Target, a DUF1508 domain-containing protein from Maribacter: MIKINKKEGGSFQFMLKSNNGKTLLESITFTSENELDKTLKDIKALKDSNGKFFERRTNTDGKFLVELKNSFGKIIGSSGLYSSEAGMENGILNISNSIDKVTKLDRQ
Binder at the start, a 76-residue minibinder: SAVERALRALDPRLLRRLERRLREAKRRARRKLSEEERNELIYEQADLFKKAFRKAGIPVSLEAAVRYVRRELARQ

Folding the sequences together gives this model.
């Protein structure tokens, strides 16, 4: 599930949420809703073509996270921290499923 | 499979603990679970197997453990 937030100053951000309503990933801010929509479509197209749309990371505390990347390789979003590799891999699956549902954007 | 070989090499007490946890997971999987709930269960159990194998000095990839657990839960 995808939630779109309109920020103060007219910027936009999306969040990928699990079916249970947990925030899986937060995007960077976008200057327009059109740029946000294009980015989501780009990520879904990249995923659908078996392109690399994310990177696995480990921070200095040994926690795991996932960063979304667009077709130009730019980081456009980051997950929360996972305490285990297994947690991160399950999170990637949930993020992937959320991206597959890019057909209607929810506004908040 | 690498997981089956690793299971045969485990200390009997650790093996029994893993088998108990797998039986518990199988009971939970008999309930009507969403895809998200089922995957969470699978990855939880795979993590337990991987940690036990690592402690025993028998490295098995998370991917192999996930495949094994997914297969075991599908058998019922």
């Amino acid at each position: 599930m995808i939630k779109i937030n309109k920020k103060e100053g007219g910027s936009f951000q999306f969040m990928l949420k699990s079916n249970n309503g947990k925030t899986l990933l937060e995007s960077i801010t976008f200057t327009s809703e059109n740029e946000l929509d294009k980015t989501l479509k780009d990520i879904k197209a990249l995923k659908d073509s078996n392109g690399k749309f994310f990177e696995r990371r480990t921070n200095t505390d040994g926690k795991f996270l996932v960063e979304l990347k667009n077709s130009f390789g730019k980081i456009i979003g980051s997950s929360g921290l996972y305490s285990s590799e297994a947690g991160m891999e399950n999170g990637i699956l949930n993020i992937s499923n959320s991206i597959d549902k890019v057909t209607k954007l929810d506004r908040q | 499979s690498a997981v089956e070989r690793a299971l045969r090499a485990l200390d009997p007490r650790l093996l029994r603990r893993l088998e108990r946890r797998l039986r518990e997971a199988k009971r939970r999987a008999r309930r009507k679970l969403s895809e998200e709930e089922r995957n969470e269960l699978i990855y939880e159990q795979a993590d337990l197997f991987k940690k036990a194998f690592r402690k025993a000095g028998i490295p098995v990839s998370l991917e192999a453990a996930v495949r094994y657990v997914r297969r075991e839960l599908a058998r019922q």

The binder meets the target on two surfaces. One is a loop containing the target's Ser18, Asn19 and Asn20. The other is a helical stretch that includes Glu85, Ala86, Glu89, Asn90 and Leu93. The site is therefore mostly polar, with two acidic residues and small greasy patches at Ala86 and Leu93.

In the starting model, most of the binder's contacts come from its third helix. Glu36 hydrogen-bonds to Ser18 and to the backbone of Asn19, Asn39 rests against Leu93, Tyr43 covers Ala86, Glu89 and Asn90, Asp47 touches Ala86, and Lys50 forms a salt bridge with Glu85. From the fourth helix, Leu62 lies against Glu85, Ala86 and Glu89.

Every structure and every outcome below is computed by a prediction model; none has been tested in the laboratory.

Each design changes the working design, which is the best one so far. Try to answer each question before reading on.

## Design 1: positions 39, 43 and 62

What happens with Asn39Gln + Tyr43Phe on the third helix and Leu62Tyr on the fourth?

Prediction: this design is predicted to bind far worse, so the working design stays as it was. Asn39, Tyr43 and Leu62 all touch the target's helical surface, and with all three replaced the model finds no reliable placement for the binder. Perhaps the larger, more polar tyrosine fits poorly where Leu62 sat, but the three effects cannot be separated.

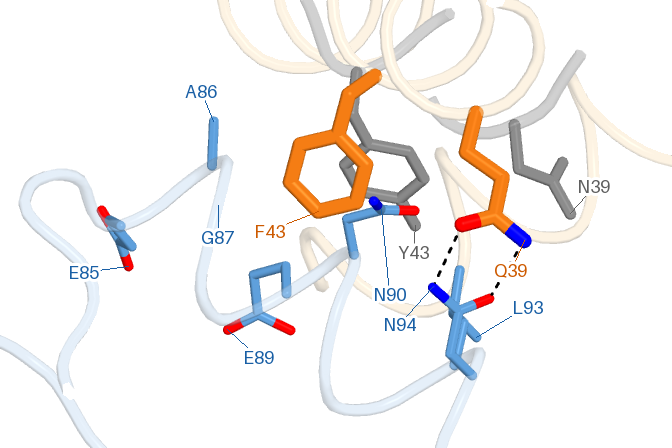
Tyr43Phe and Asn39Gln near target residues Ala86, Glu89, Asn90 and Leu93, with the old side chains gray, the new ones orange and the target's residues blue. Only one of the repeated predictions is pictured each time, with dashes for its possible hydrogen bonds; the text goes by what most predictions agree on, which may be fewer bonds.

## Design 2: position 37

Glu37 sits on the third helix, beside Glu36. What does the shorter acid do in Glu37Asp?

Prediction: the replacement is expected to enhance affinity, and Asp37 is carried forward. Glu37 has no lasting contact with the target, whereas Asp37 hydrogen-bonds to the target's Asn20. Both side chains are acidic, so the shorter length is the likely reason.

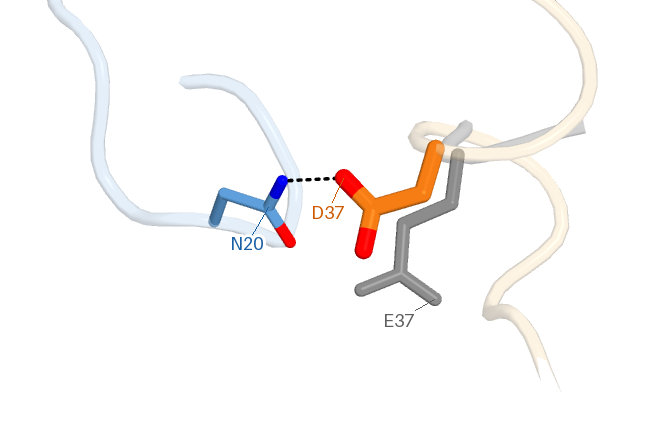
Glu37Asp beside the target's Asn20.

## Design 3: positions 14, 31 and 40

How does the working design respond to Leu14Asp on the second helix, Arg31Gly in a loop and Glu40Ser on the third helix?

Prediction: no real change in binding is expected, and the working design is kept. Neither Leu14 nor Arg31 touches the target, before or after. Glu40 only grazes the target's Lys22 and Asn90, and Ser40 still grazes Asn90. With so little contact at stake, a flat result is plausible.

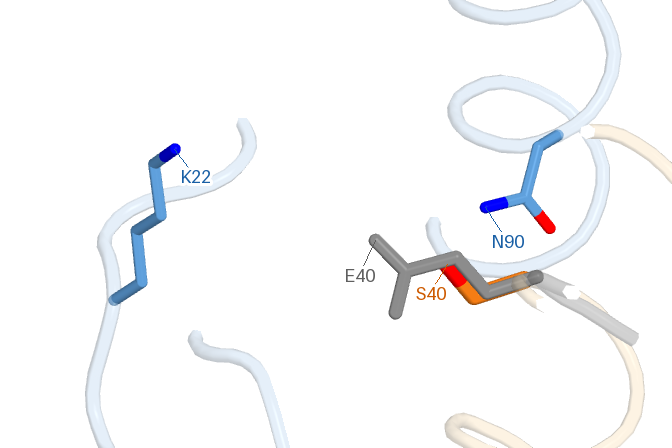
Glu40Ser near the target's Lys22 and Asn90.

## Design 4: positions 36, 39 and 43

What if three contact residues on the third helix change together, as Glu36Gly + Asn39Gln + Tyr43Lys?

Prediction: affinity is expected to be greatly reduced, and the replacements are dropped. Glu36 had been hydrogen-bonding to Ser18 and to the backbone of Asn19 and Asn20; Gly36 has no side chain to do so and makes no steady contact. The binder also settles in a different pose. There Gln39 gains hydrogen bonds to Asn90 and Asn94, and Lys43 lies against Ala86 and Gly87. These new contacts evidently do not make up the loss in the model, though no single replacement can be blamed.

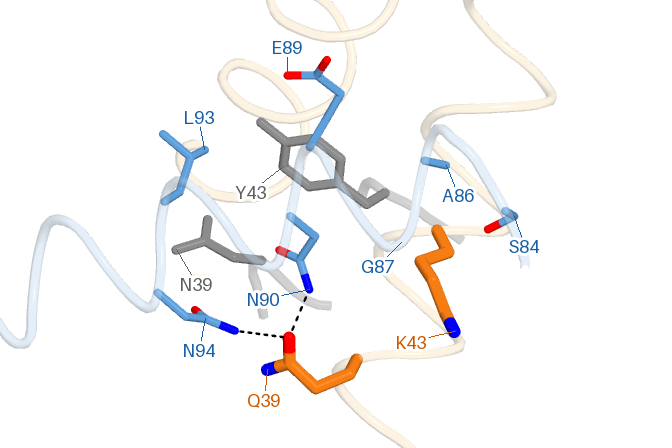
Tyr43Lys and Asn39Gln near target residues Ala86, Gly87, Asn90 and Asn94.

## Design 5: position 21

Does removing a positive charge from the second helix matter, as in Arg21Gln?

Prediction: binding is predicted to be about the same, and Arg21 stays. Neither side chain has a steady contact with the target, so the interface has little reason to respond.

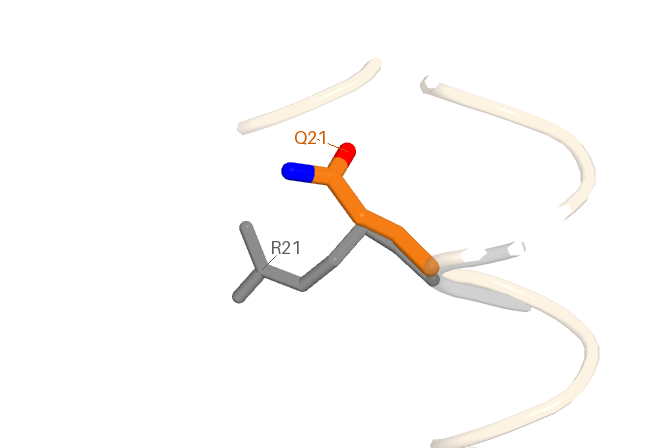
Arg21Gln, with no target residue close enough to be drawn.

## Design 6: position 12

Pro12 is on the second helix. What follows from Pro12Gly, which swaps a rigid residue for a flexible one?

Prediction: the two designs are predicted to bind equally well, and Pro12 is retained. The position makes no steady target contact with either residue, which fits the lack of effect.

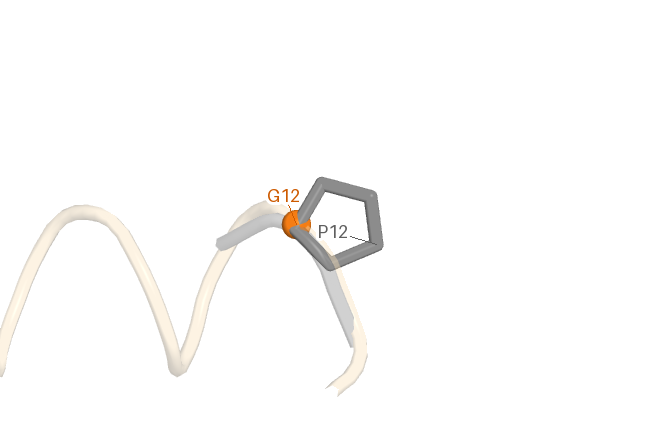
Pro12Gly, with no target residue close enough to be drawn.

## Design 7: positions 36, 40 and 50

All three of these residues are on the third helix. Can it take Glu36Tyr + Glu40Pro + Lys50Leu?

Prediction: the design is predicted to bind far worse, and none of it is carried forward. Glu36 loses its hydrogen bonds to the Ser18 to Asn20 loop, and Lys50 its salt bridge with Glu85. No dependable pose replaces them. Proline tends to disrupt helices, so Glu40Pro may contribute, but the combination leaves this open.

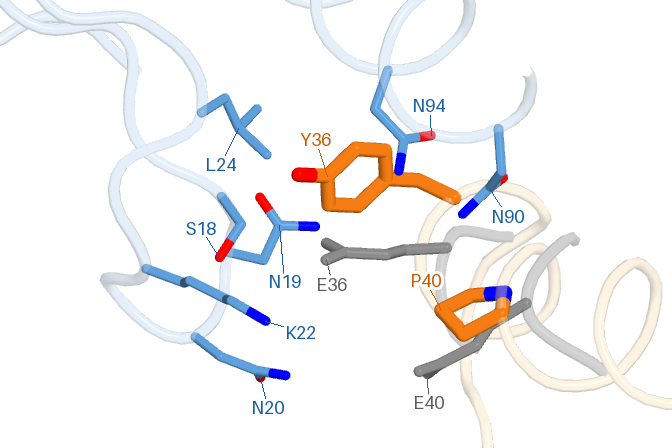
Glu36Tyr and Glu40Pro near target residues Ser18, Asn19, Asn20 and Asn90.

## Design 8: position 37 again

The working design now has Asp37. How does it fare with the longer, uncharged side chain of Asp37Gln?

Prediction: the replacement is expected to reduce affinity, so Asp37 stays. Asp37 hydrogen-bonds to the target's Asn20, while Gln37 only brushes against it. Gln is as long as the original Glu, which also lacked a steady contact here, so a short side chain again looks favorable.

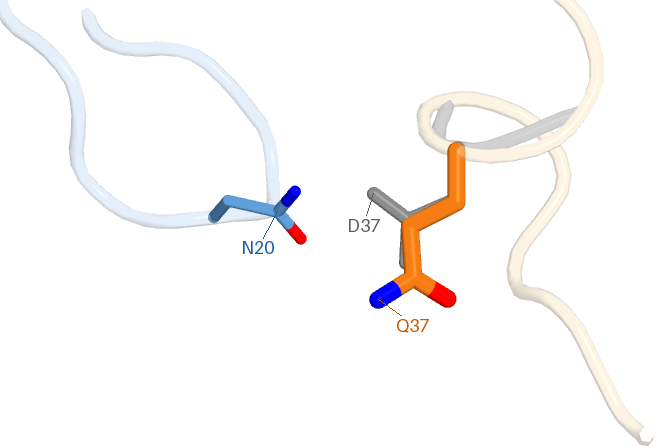
Asp37Gln beside the target's Asn20.

## Design 9: position 63

Glu63 neighbors the contact residue Leu62 on the fourth helix. Does reversing its charge, in Glu63Arg, change anything?

Prediction: hardly anything changes in the predicted binding, and Glu63 remains. Neither residue makes steady contact with the target, so even a full charge reversal seems to go unnoticed at the interface.

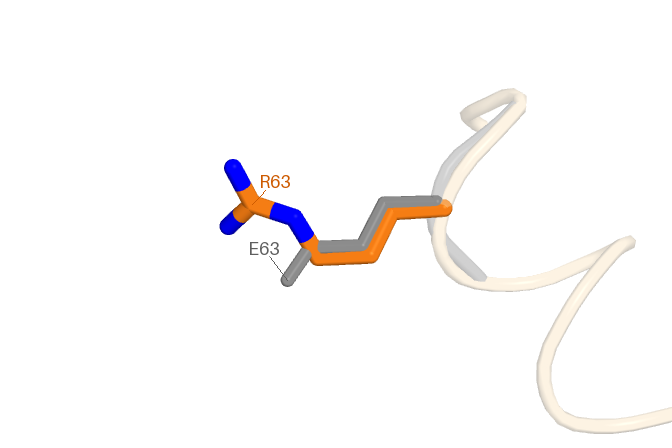
Glu63Arg, with no target residue close enough to be drawn.

## Design 10: positions 40, 50 and 62

What is the combined effect of Glu40Arg + Lys50Glu on the third helix and Leu62Phe on the fourth?

Prediction: this design is predicted to bind far worse, and the working design is unchanged. Lys50 had paired with the target's Glu85, and Leu62 had covered Glu85, Ala86 and Glu89; now no trustworthy pose emerges. Glu50 would bring a negative charge toward an acidic patch, a likely source of repulsion, but its share of the loss is unknown.

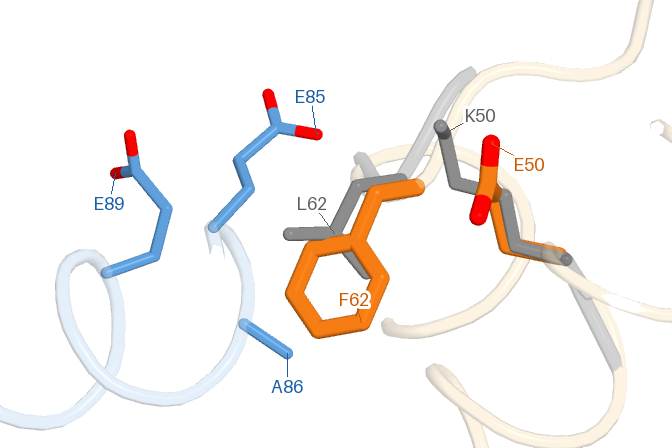
Leu62Phe and Lys50Glu near target residues Glu85, Ala86 and Glu89, laid onto the earlier design's pose.

## Design 11: position 36 alone

Here one residue changes by itself. What does Glu36Lys do?

Prediction: this single replacement is expected to reduce affinity greatly, and Glu36 is kept. Glu36 hydrogen-bonds to Ser18 and to the backbone of Asn19 and Asn20, and also lies against Asn20. With Lys36, the model no longer places the binder with confidence. The likely reason is the loss of the acidic group that made those bonds.

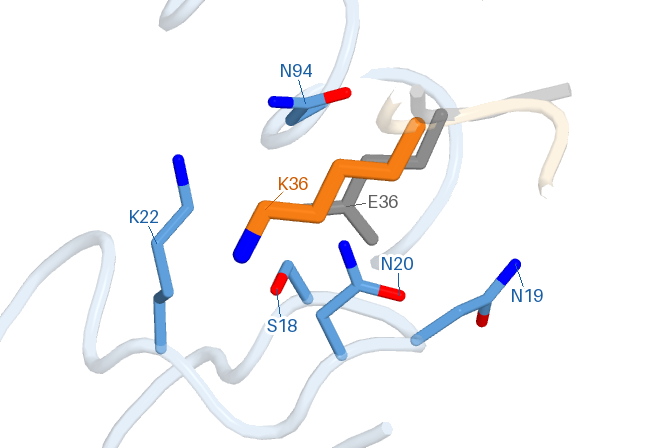
Glu36Lys near target residues Ser18, Asn19 and Asn20, laid onto the earlier design's pose.

## Design 12: positions 36, 37 and 43

Can two larger aromatic rings serve here, in Glu36Tyr + Asp37Glu + Tyr43Trp?

Prediction: binding is predicted to be far worse, and all three replacements are set aside. The working design's hydrogen bonds from Glu36 and Asp37, and the cover Tyr43 gives Ala86, Glu89 and Asn90, have no reliable successors. Losing the acid at position 36 is a reasonable suspect, given design 11, but the other two changes may add to the damage.

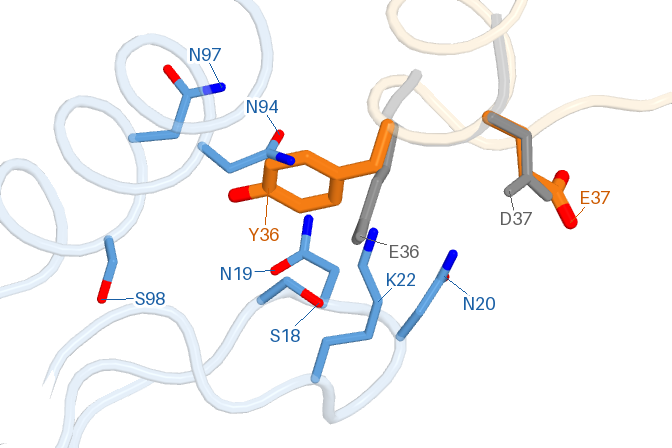
Glu36Tyr and Asp37Glu near target residues Ser18, Asn19 and Asn20, laid onto the earlier design's pose.

## Design 13: positions 48, 50 and 68

What becomes of the working design with Leu48Ala + Lys50Leu on the third helix and Tyr68Trp on the fourth?

Prediction: the design is predicted to bind better, and all three replacements are carried forward. The contacts do not explain why. Lys50 gives up its salt bridge with Glu85, Leu50 makes no steady contact in return, and positions 48 and 68 touch nothing on the target before or after. Which replacement helps remains unknown.

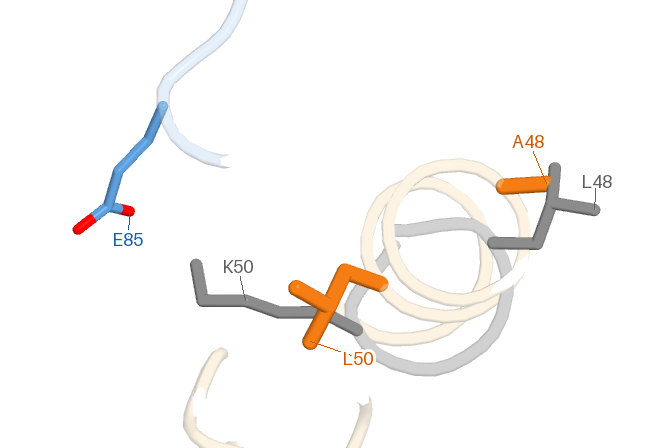
Lys50Leu and Leu48Ala near the target's Glu85.

## Design 14: position 40 alone

Glu40Ser appeared earlier in a group. What does it do alone in the new working design?

Prediction: affinity is expected to hold level, and Glu40 stays. Both Glu40 and Ser40 only skim the target's Asn90, so there is little contact for the smaller side chain to lose.

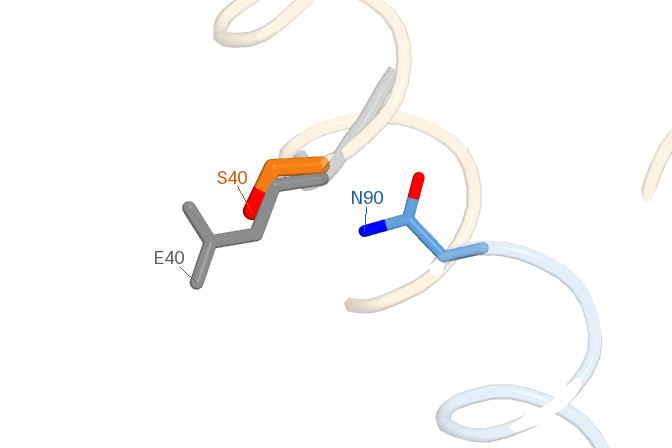
Glu40Ser near the target's Asn90.

## Design 15: positions 36, 43 and 62

What if three main contact residues change at once, in Glu36Leu + Tyr43Pro + Leu62Phe?

Prediction: a large loss of affinity is expected, and the working design stands. Glu36 had held the Ser18 to Asn20 loop, Tyr43 had covered Ala86, Glu89, Asn90 and Leu93, and Leu62 had lain on Glu85, Ala86 and Glu89. No convincing pose survives. Leu36 cannot hydrogen-bond through its side chain, which probably hurts, but the three effects stay entangled.

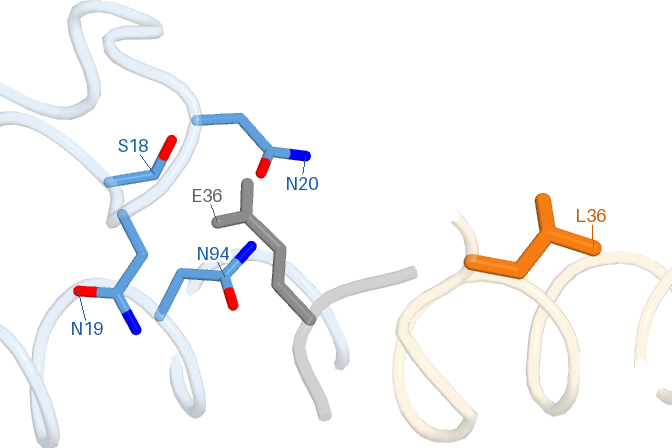
Glu36Leu near target residues Ser18, Asn19, Asn20 and Asn94, laid onto the earlier design's pose.

## Design 16: position 10

Leu10 lies in a loop. Is there room for the larger ring of Leu10Phe?

Prediction: the design is predicted to bind worse, so Leu10 is retained. Neither residue has a steady contact with the target, so the contacts offer no explanation.

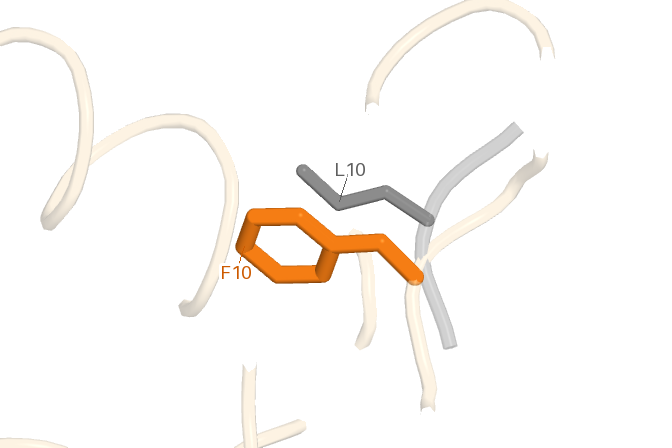
Leu10Phe, with no target residue close enough to be drawn.

## The final design

The overall best is design 13, which carries Glu37Asp + Leu48Ala + Lys50Leu + Tyr68Trp relative to the start. It is predicted to bind far better than the starting design. In its model, Arg54 on the third helix forms a salt bridge with Glu85, the residue Lys50 paired with at the start.

Final binder: SAVERALRALDPRLLRRLERRLREAKRRARRKLSEEDRNELIYEQADAFLKAFRKAGIPVSLEAAVRWVRRELARQ

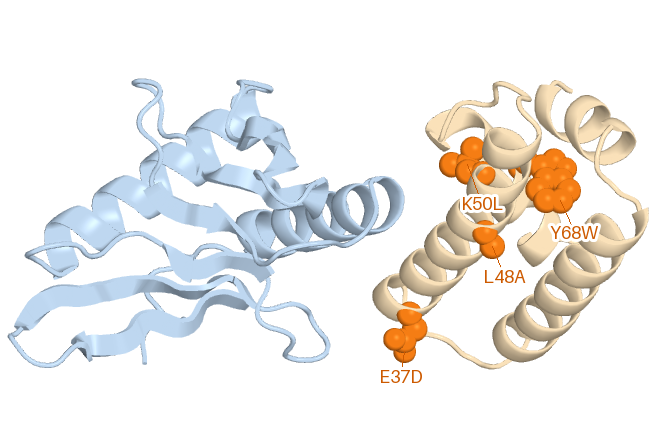
The whole final complex, with the target pale blue, the binder pale orange and the side chains that differ from the start as orange spheres.

## What this target wants from a binder

The predictions favor an acidic pair facing the target's Ser18 to Asn20 loop. Position 36 wants Glu: Lys alone is predicted to be very harmful, and Gly, Tyr and Leu all appear in failing groups. Position 37 wants the short acid Asp, ahead of both Glu and Gln.

Against the helical surface, the predictions favor keeping Tyr43 and Leu62. Phe, Lys, Trp and Pro at 43, and Tyr and Phe at 62, occur only in designs predicted to be far worse, but always alongside other changes, so the case is suggestive. The same caution applies to Asn39, where Gln was tried twice in groups. Asp47 touches Ala86 but was never varied.

Near Glu85, a basic residue is a sensible partner, and Arg54 fills that role in the final model, though it was not tested. Position 50 need not be basic, since Leu is accepted there; Glu is best avoided, with its effect unisolated.

Positions 12, 21, 40 and 63 each tolerated the single replacement tried. Distance from the target is no guarantee, however: Leu10 touches nothing, yet Phe there is predicted to weaken binding.